Substitutions in a nanobody designed against PatD

The target is the heterocyst frequency control protein PatD from Cyanobacteriota.

Target sequence: MLPLSKRQEYQEFQQALEQLHSRIDATDLEIVAIKAAFQDVKQLFTSQIANLSAEEIAPDNASRWQSIQTEIHKQMRLLETEMLRLQAARSSATSKARASGISDRLKILIQYCEALL

Starting nanobody, numbered sequentially: QVQLVESGGGLVQAGGSLRLSCAASGRTSTISIMGWFRQAPGKEREFVAAINLSDGSTYYADSVKGRFTISRDNAKNTVYLQMNSLKPEDTAVYYCAAKLTADTDPADADMYLYWGQGTQVTVSS

All structures and binding effects described here are computed predictions, not measurements.

The first mutant carries Leu113Phe in CDR3, where the leucine packs against target Ile68, Tyr112 and Ala115. Predicted binding is greatly reduced, and the starting design remains the template, the best design so far. No reliable binding mode emerges, perhaps because the ring is too bulky for this site.

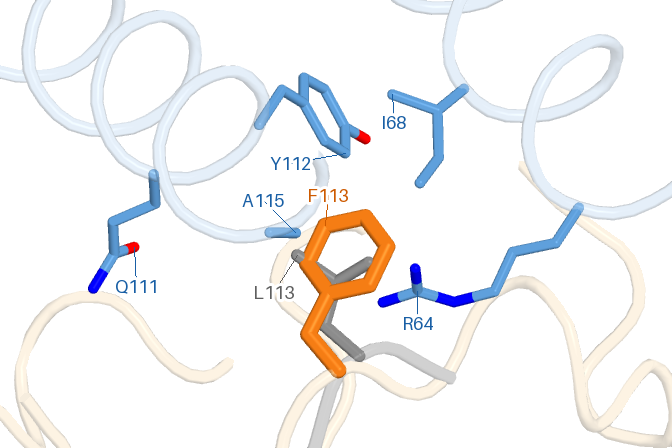
Leu113Phe near target Ile68, Tyr112 and Ala115, with the old side chain gray, the new one orange and target residues blue. Each close-up shows one of several predicted models, with close polar atoms joined by dashes; some don't hold up in repeat predictions, and the text doesn't count them.

The next mutant combines Thr30Leu in CDR1 with Leu100Val in CDR3. Thr30 touches target Lys107 and Ile108 and hydrogen-bonds to Gln111, while Leu100 rests on target Ile108, Gln111 and Tyr112. The pair is far inferior by the score and is dropped. The complex is not modelled with confidence, and neither substitution can be blamed individually.

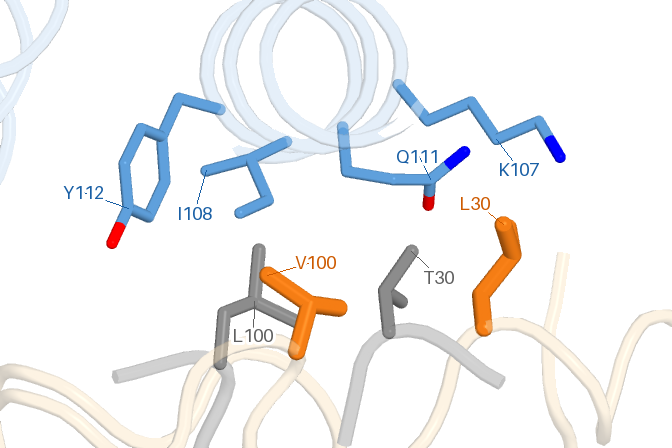
Thr30Leu and Leu100Val with target Lys107, Ile108, Gln111 and Tyr112.

Thr30Asn alters only the threonine that bonds to target Gln111. This mutant is predicted to bind much more weakly than the template. Its placement is uncertain, but polarity alone seems insufficient to replace threonine in this design.

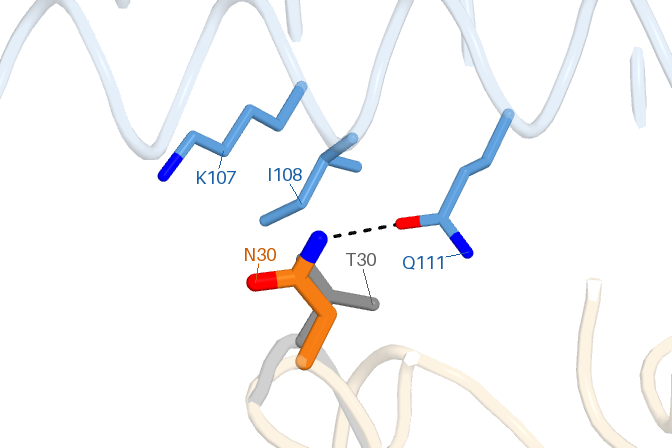
Thr30Asn with target Lys107, Ile108 and Gln111.

Met111Leu replaces a CDR3 methionine lying against target Ser67, Glu71 and Tyr112. Predicted binding is greatly improved, and the mutant becomes the template. Leucine packs against target Ser67, Ile68 and Glu71, while binder Arg27 loses its contact with target Gln111. The shorter, branched side chain probably fits this helical surface better by engaging the nonpolar Ile68.

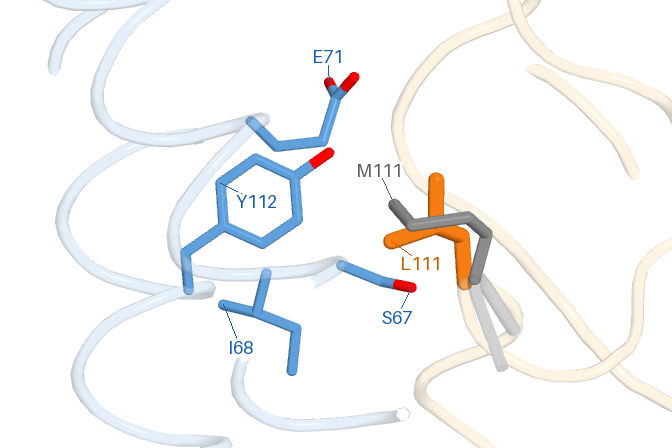
Met111Leu with target Ser67, Ile68, Glu71 and Tyr112.

Leu113Thr changes the leucine that still touches target Ile68, Tyr112 and Ala115. By the score, it is far inferior to the new template. No dependable pose results; threonine may be too short and polar to cover this patch.

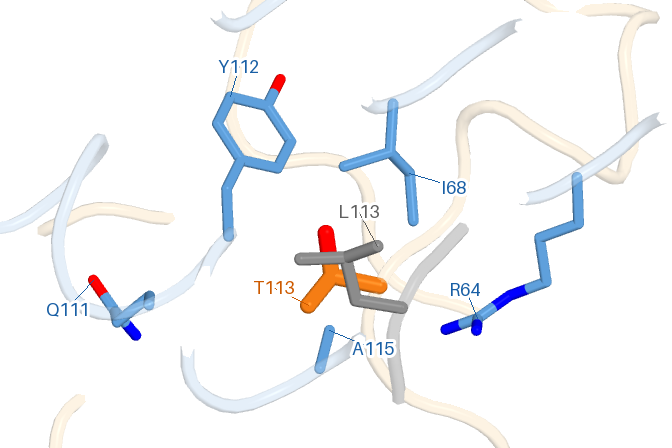
Leu113Thr with target Ile68, Tyr112 and Ala115.

Asp110Tyr replaces a CDR3 aspartate that hydrogen-bonds to target Ser63. The mutant is predicted to bind more tightly and is adopted as the template. Tyrosine lies across target Ser63, Arg64 and Ser67, and its broad ring plausibly offers more packing surface. Changes elsewhere may also contribute: binder Asp103 gains a backbone hydrogen bond with target Lys74, a hydrogen bond with Gln75 and a salt bridge with Arg105. In CDR1, Arg27 loses a salt bridge to target Glu114, and Thr30 loses its packing with target Lys107 and its bond to Gln111.

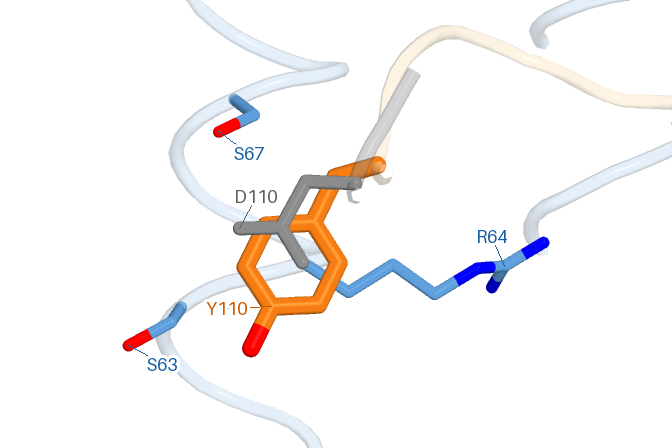
Asp110Tyr with target Ser63, Arg64 and Ser67.

Leu100Val is next paired with Thr101Ser in CDR3. Leu100 contacts target Ile108, Gln111 and Tyr112, whereas Thr101 only grazes target Glu71, Gln75, Ile108 and Tyr112. The mutant is superior by the score, and both substitutions enter the template. Valine keeps the contacts with target Gln111 and Tyr112, while serine packs against Ile108 and hydrogen-bonds to Glu71 and Gln75. The smaller side chains may let the loop settle closer, although their contributions cannot be separated.

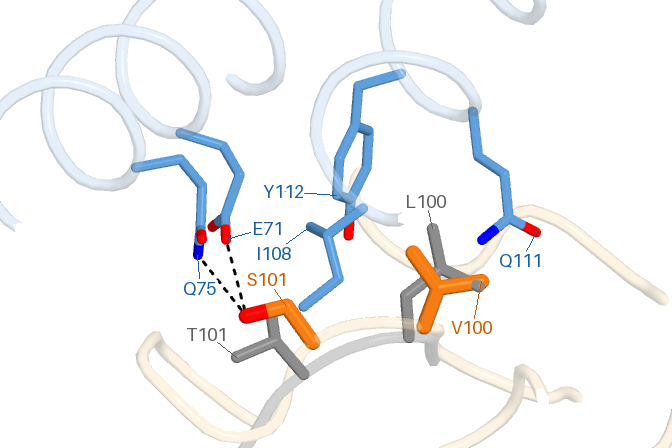
Leu100Val and Thr101Ser with target Glu71, Gln75, Ile108, Gln111 and Tyr112.

Thr30Ser trims the CDR1 threonine, which now only brushes target Gln111. Predicted binding is essentially unchanged, and the template is kept. Serine makes the same marginal contact, suggesting that this position matters little once CDR1 has loosened its hold.

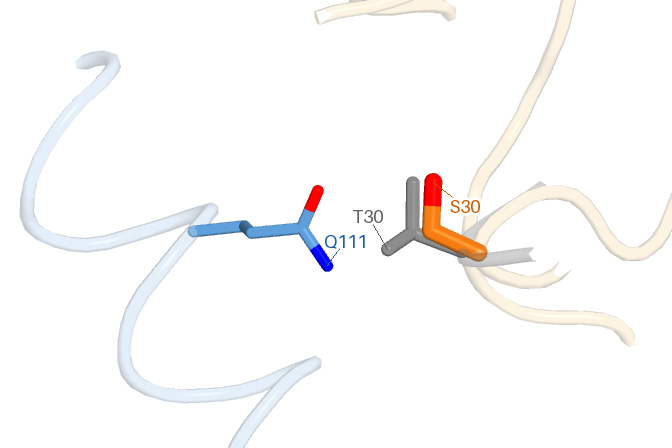
Thr30Ser with target Gln111.

Leu111Phe replaces the leucine that packs against target Ser67, Ile68 and Glu71 and shares a backbone hydrogen bond with target Tyr112. Much weaker binding is predicted. The nanobody cannot be placed reliably, possibly because a rigid ring crowds a space that accepts leucine or methionine.

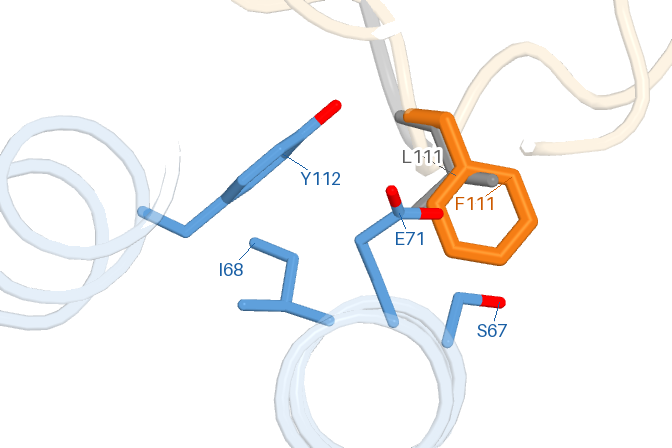
Leu111Phe overlaid on the template's pose, with target Ser67, Ile68, Glu71 and Tyr112.

Asp108Asn neutralizes a CDR3 residue that hydrogen-bonds to target Ser67. The mutant is comparable by the score and is not carried forward. Asparagine preserves the bond, so the charge appears dispensable.

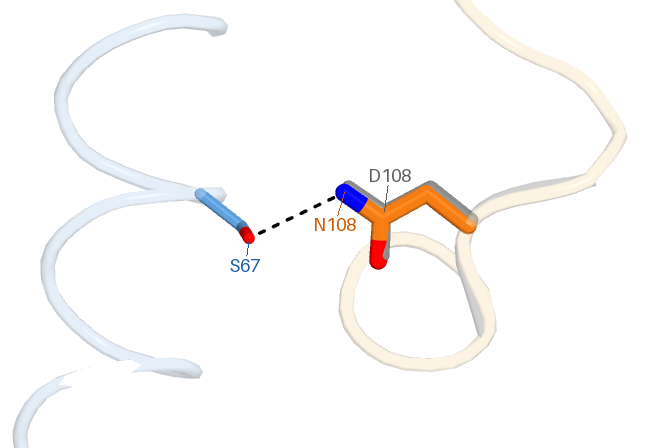
Asp108Asn with target Ser67.

Tyr110Met and Leu113Arg together replace the tyrosine on target Ser63, Arg64 and Ser67 and the leucine now on target Gln111, Tyr112 and Ala115. Predicted binding is sharply reduced. No convincing complex is obtained; loss of the ring, a charge on a largely nonpolar patch, or both could be responsible.

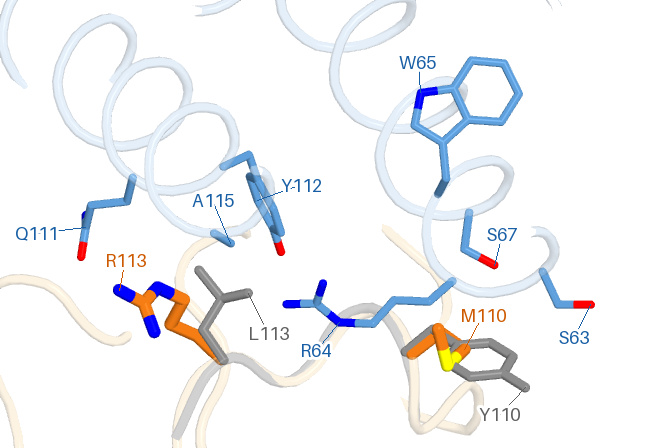
Tyr110Met and Leu113Arg overlaid on the template's pose, with target Ser63, Arg64, Ser67, Gln111, Tyr112 and Ala115.

Another CDR3 mutant joins Val100Ile with Asp103Phe. Val100 touches target Gln111 and Tyr112, and Asp103 engages target Lys74, Gln75, Leu78 and Arg105. It is far inferior to the template by the score. Isoleucine adds packing with target Ile108, but phenylalanine retains only the Leu78 contact. Losing the aspartate's hydrogen bonds and salt bridge is a plausible cause, though neither substitution is tested alone.

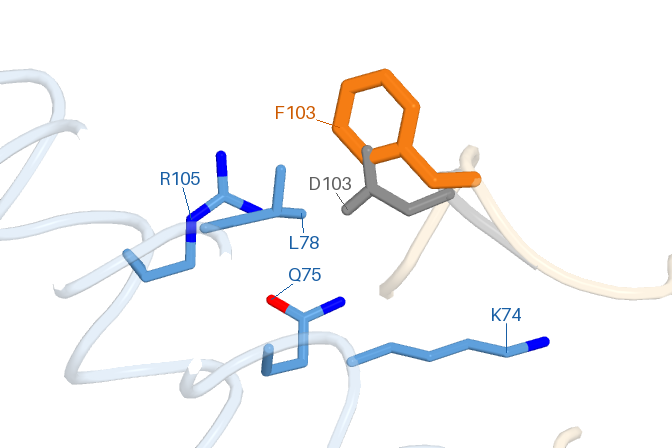
Asp103Phe with target Lys74, Gln75, Leu78 and Arg105.

Tyr114Glu replaces a CDR3 tyrosine that hydrogen-bonds to target Gln111. Predicted binding stays about the same, and the template stands. Glutamate makes no persistent target contact, which implies that the original bond contributes little.

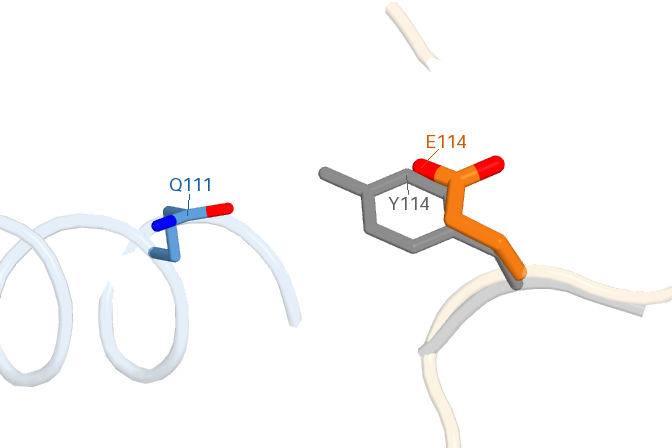
Tyr114Glu with target Gln111.

Thr104Arg alters a CDR3 threonine that hydrogen-bonds to target Glu71 and packs against both Glu71 and Lys74. The mutant is predicted to bind more weakly. Arginine brings a positive charge near target Lys74, while binder Asp103 sits near the like-charged target Glu71 and loses contact with Leu78. Repulsion and the missing hydrogen bond probably account for the decline.

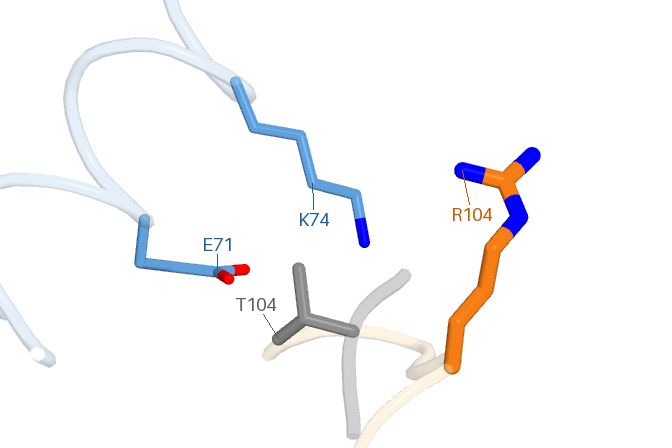
Thr104Arg with target Glu71 and Lys74.

Tyr110Gln puts an amide in place of the ring covering target Ser63, Arg64 and Ser67. Predicted binding is strongly reduced. The bound arrangement is uncertain, but glutamine presumably cannot supply the same flat packing surface.

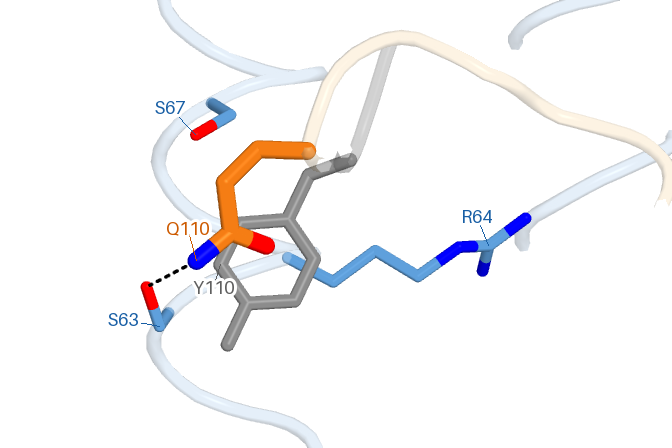
Tyr110Gln with target Ser63, Arg64 and Ser67.

Tyr110Lys places a positive side chain at the same three target residues. By the score, the mutant is far inferior. Lysine touches target Ser63 and Ser67 but not Arg64, and the nanobody shifts. CDR1 regains earlier contacts, while binder Val100 loses packing with target Gln111, and binder Ser101 and Asp103 lose hydrogen bonds to target Gln75 and Lys74, respectively. Loss of the ring is again the likely cause, perhaps compounded by repulsion from Arg64.

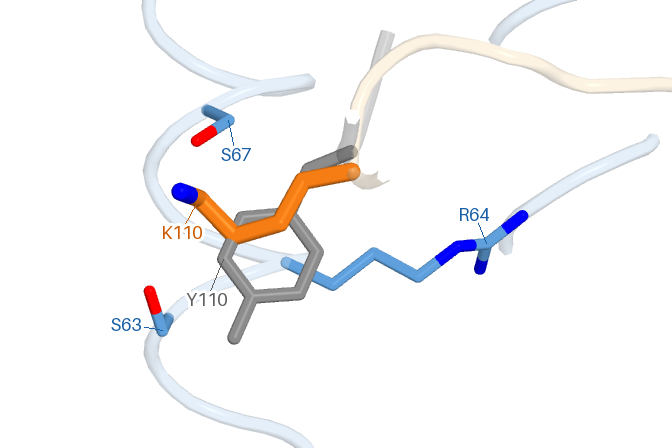
Tyr110Lys with target Ser63, Arg64 and Ser67.

Leu113Asp introduces a carboxylate where leucine meets target Gln111, Tyr112 and Ala115. The mutant is predicted to bind far more weakly than the template. It yields no trustworthy pose, consistent with a site that prefers a medium-sized nonpolar side chain.

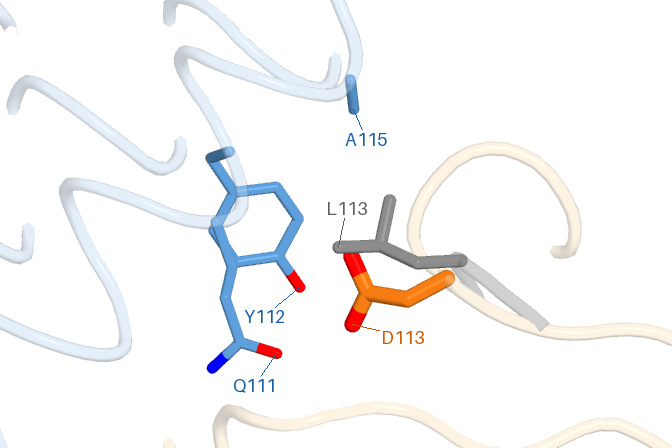
Leu113Asp overlaid on the template's pose, with target Gln111, Tyr112 and Ala115.

The best design overall carries Leu100Val, Thr101Ser, Asp110Tyr and Met111Leu. It is far superior to the starting nanobody by the score, and its interface is predicted with confidence.

Final sequence: QVQLVESGGGLVQAGGSLRLSCAASGRTSTISIMGWFRQAPGKEREFVAAINLSDGSTYYADSVKGRFTISRDNAKNTVYLQMNSLKPEDTAVYYCAAKVSADTDPADAYLYLYWGQGTQVTVSS

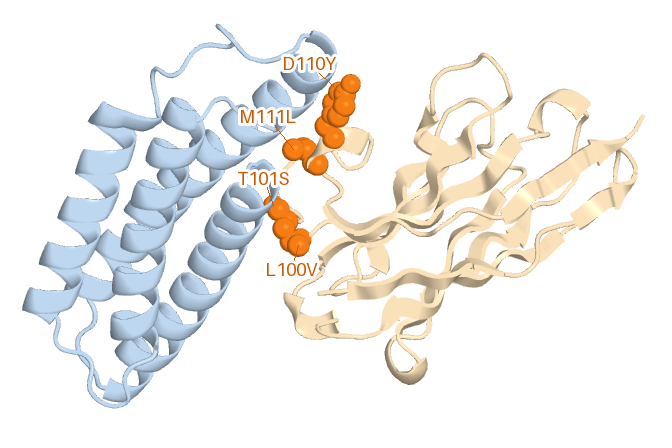
The final complex, with the target pale blue, the binder pale orange and side chains that differ from the start as orange spheres.

The predictions favor a binder that meets the helical surface of PatD mainly through CDR3. Leucine is preferred at binder position 111, against target Ile68, and at 113, against target Tyr112 and Ala115, with tyrosine at 110 covering target Ser63, Arg64 and Ser67. Small polar side chains suit the region around target Glu71, Lys74, Gln75 and Arg105: binder Ser101 (favored together with Val100), Asp103 and Thr104. There is latitude for asparagine at binder position 108, glutamate at 114 and, once CDR1 makes little contact, serine at 30. The predictions argue against phenylalanine at 111, aromatic, polar or charged replacements at 113, loss of the ring at 110, arginine at 104 beside target Lys74, and the pairing of Ile100 with Phe103.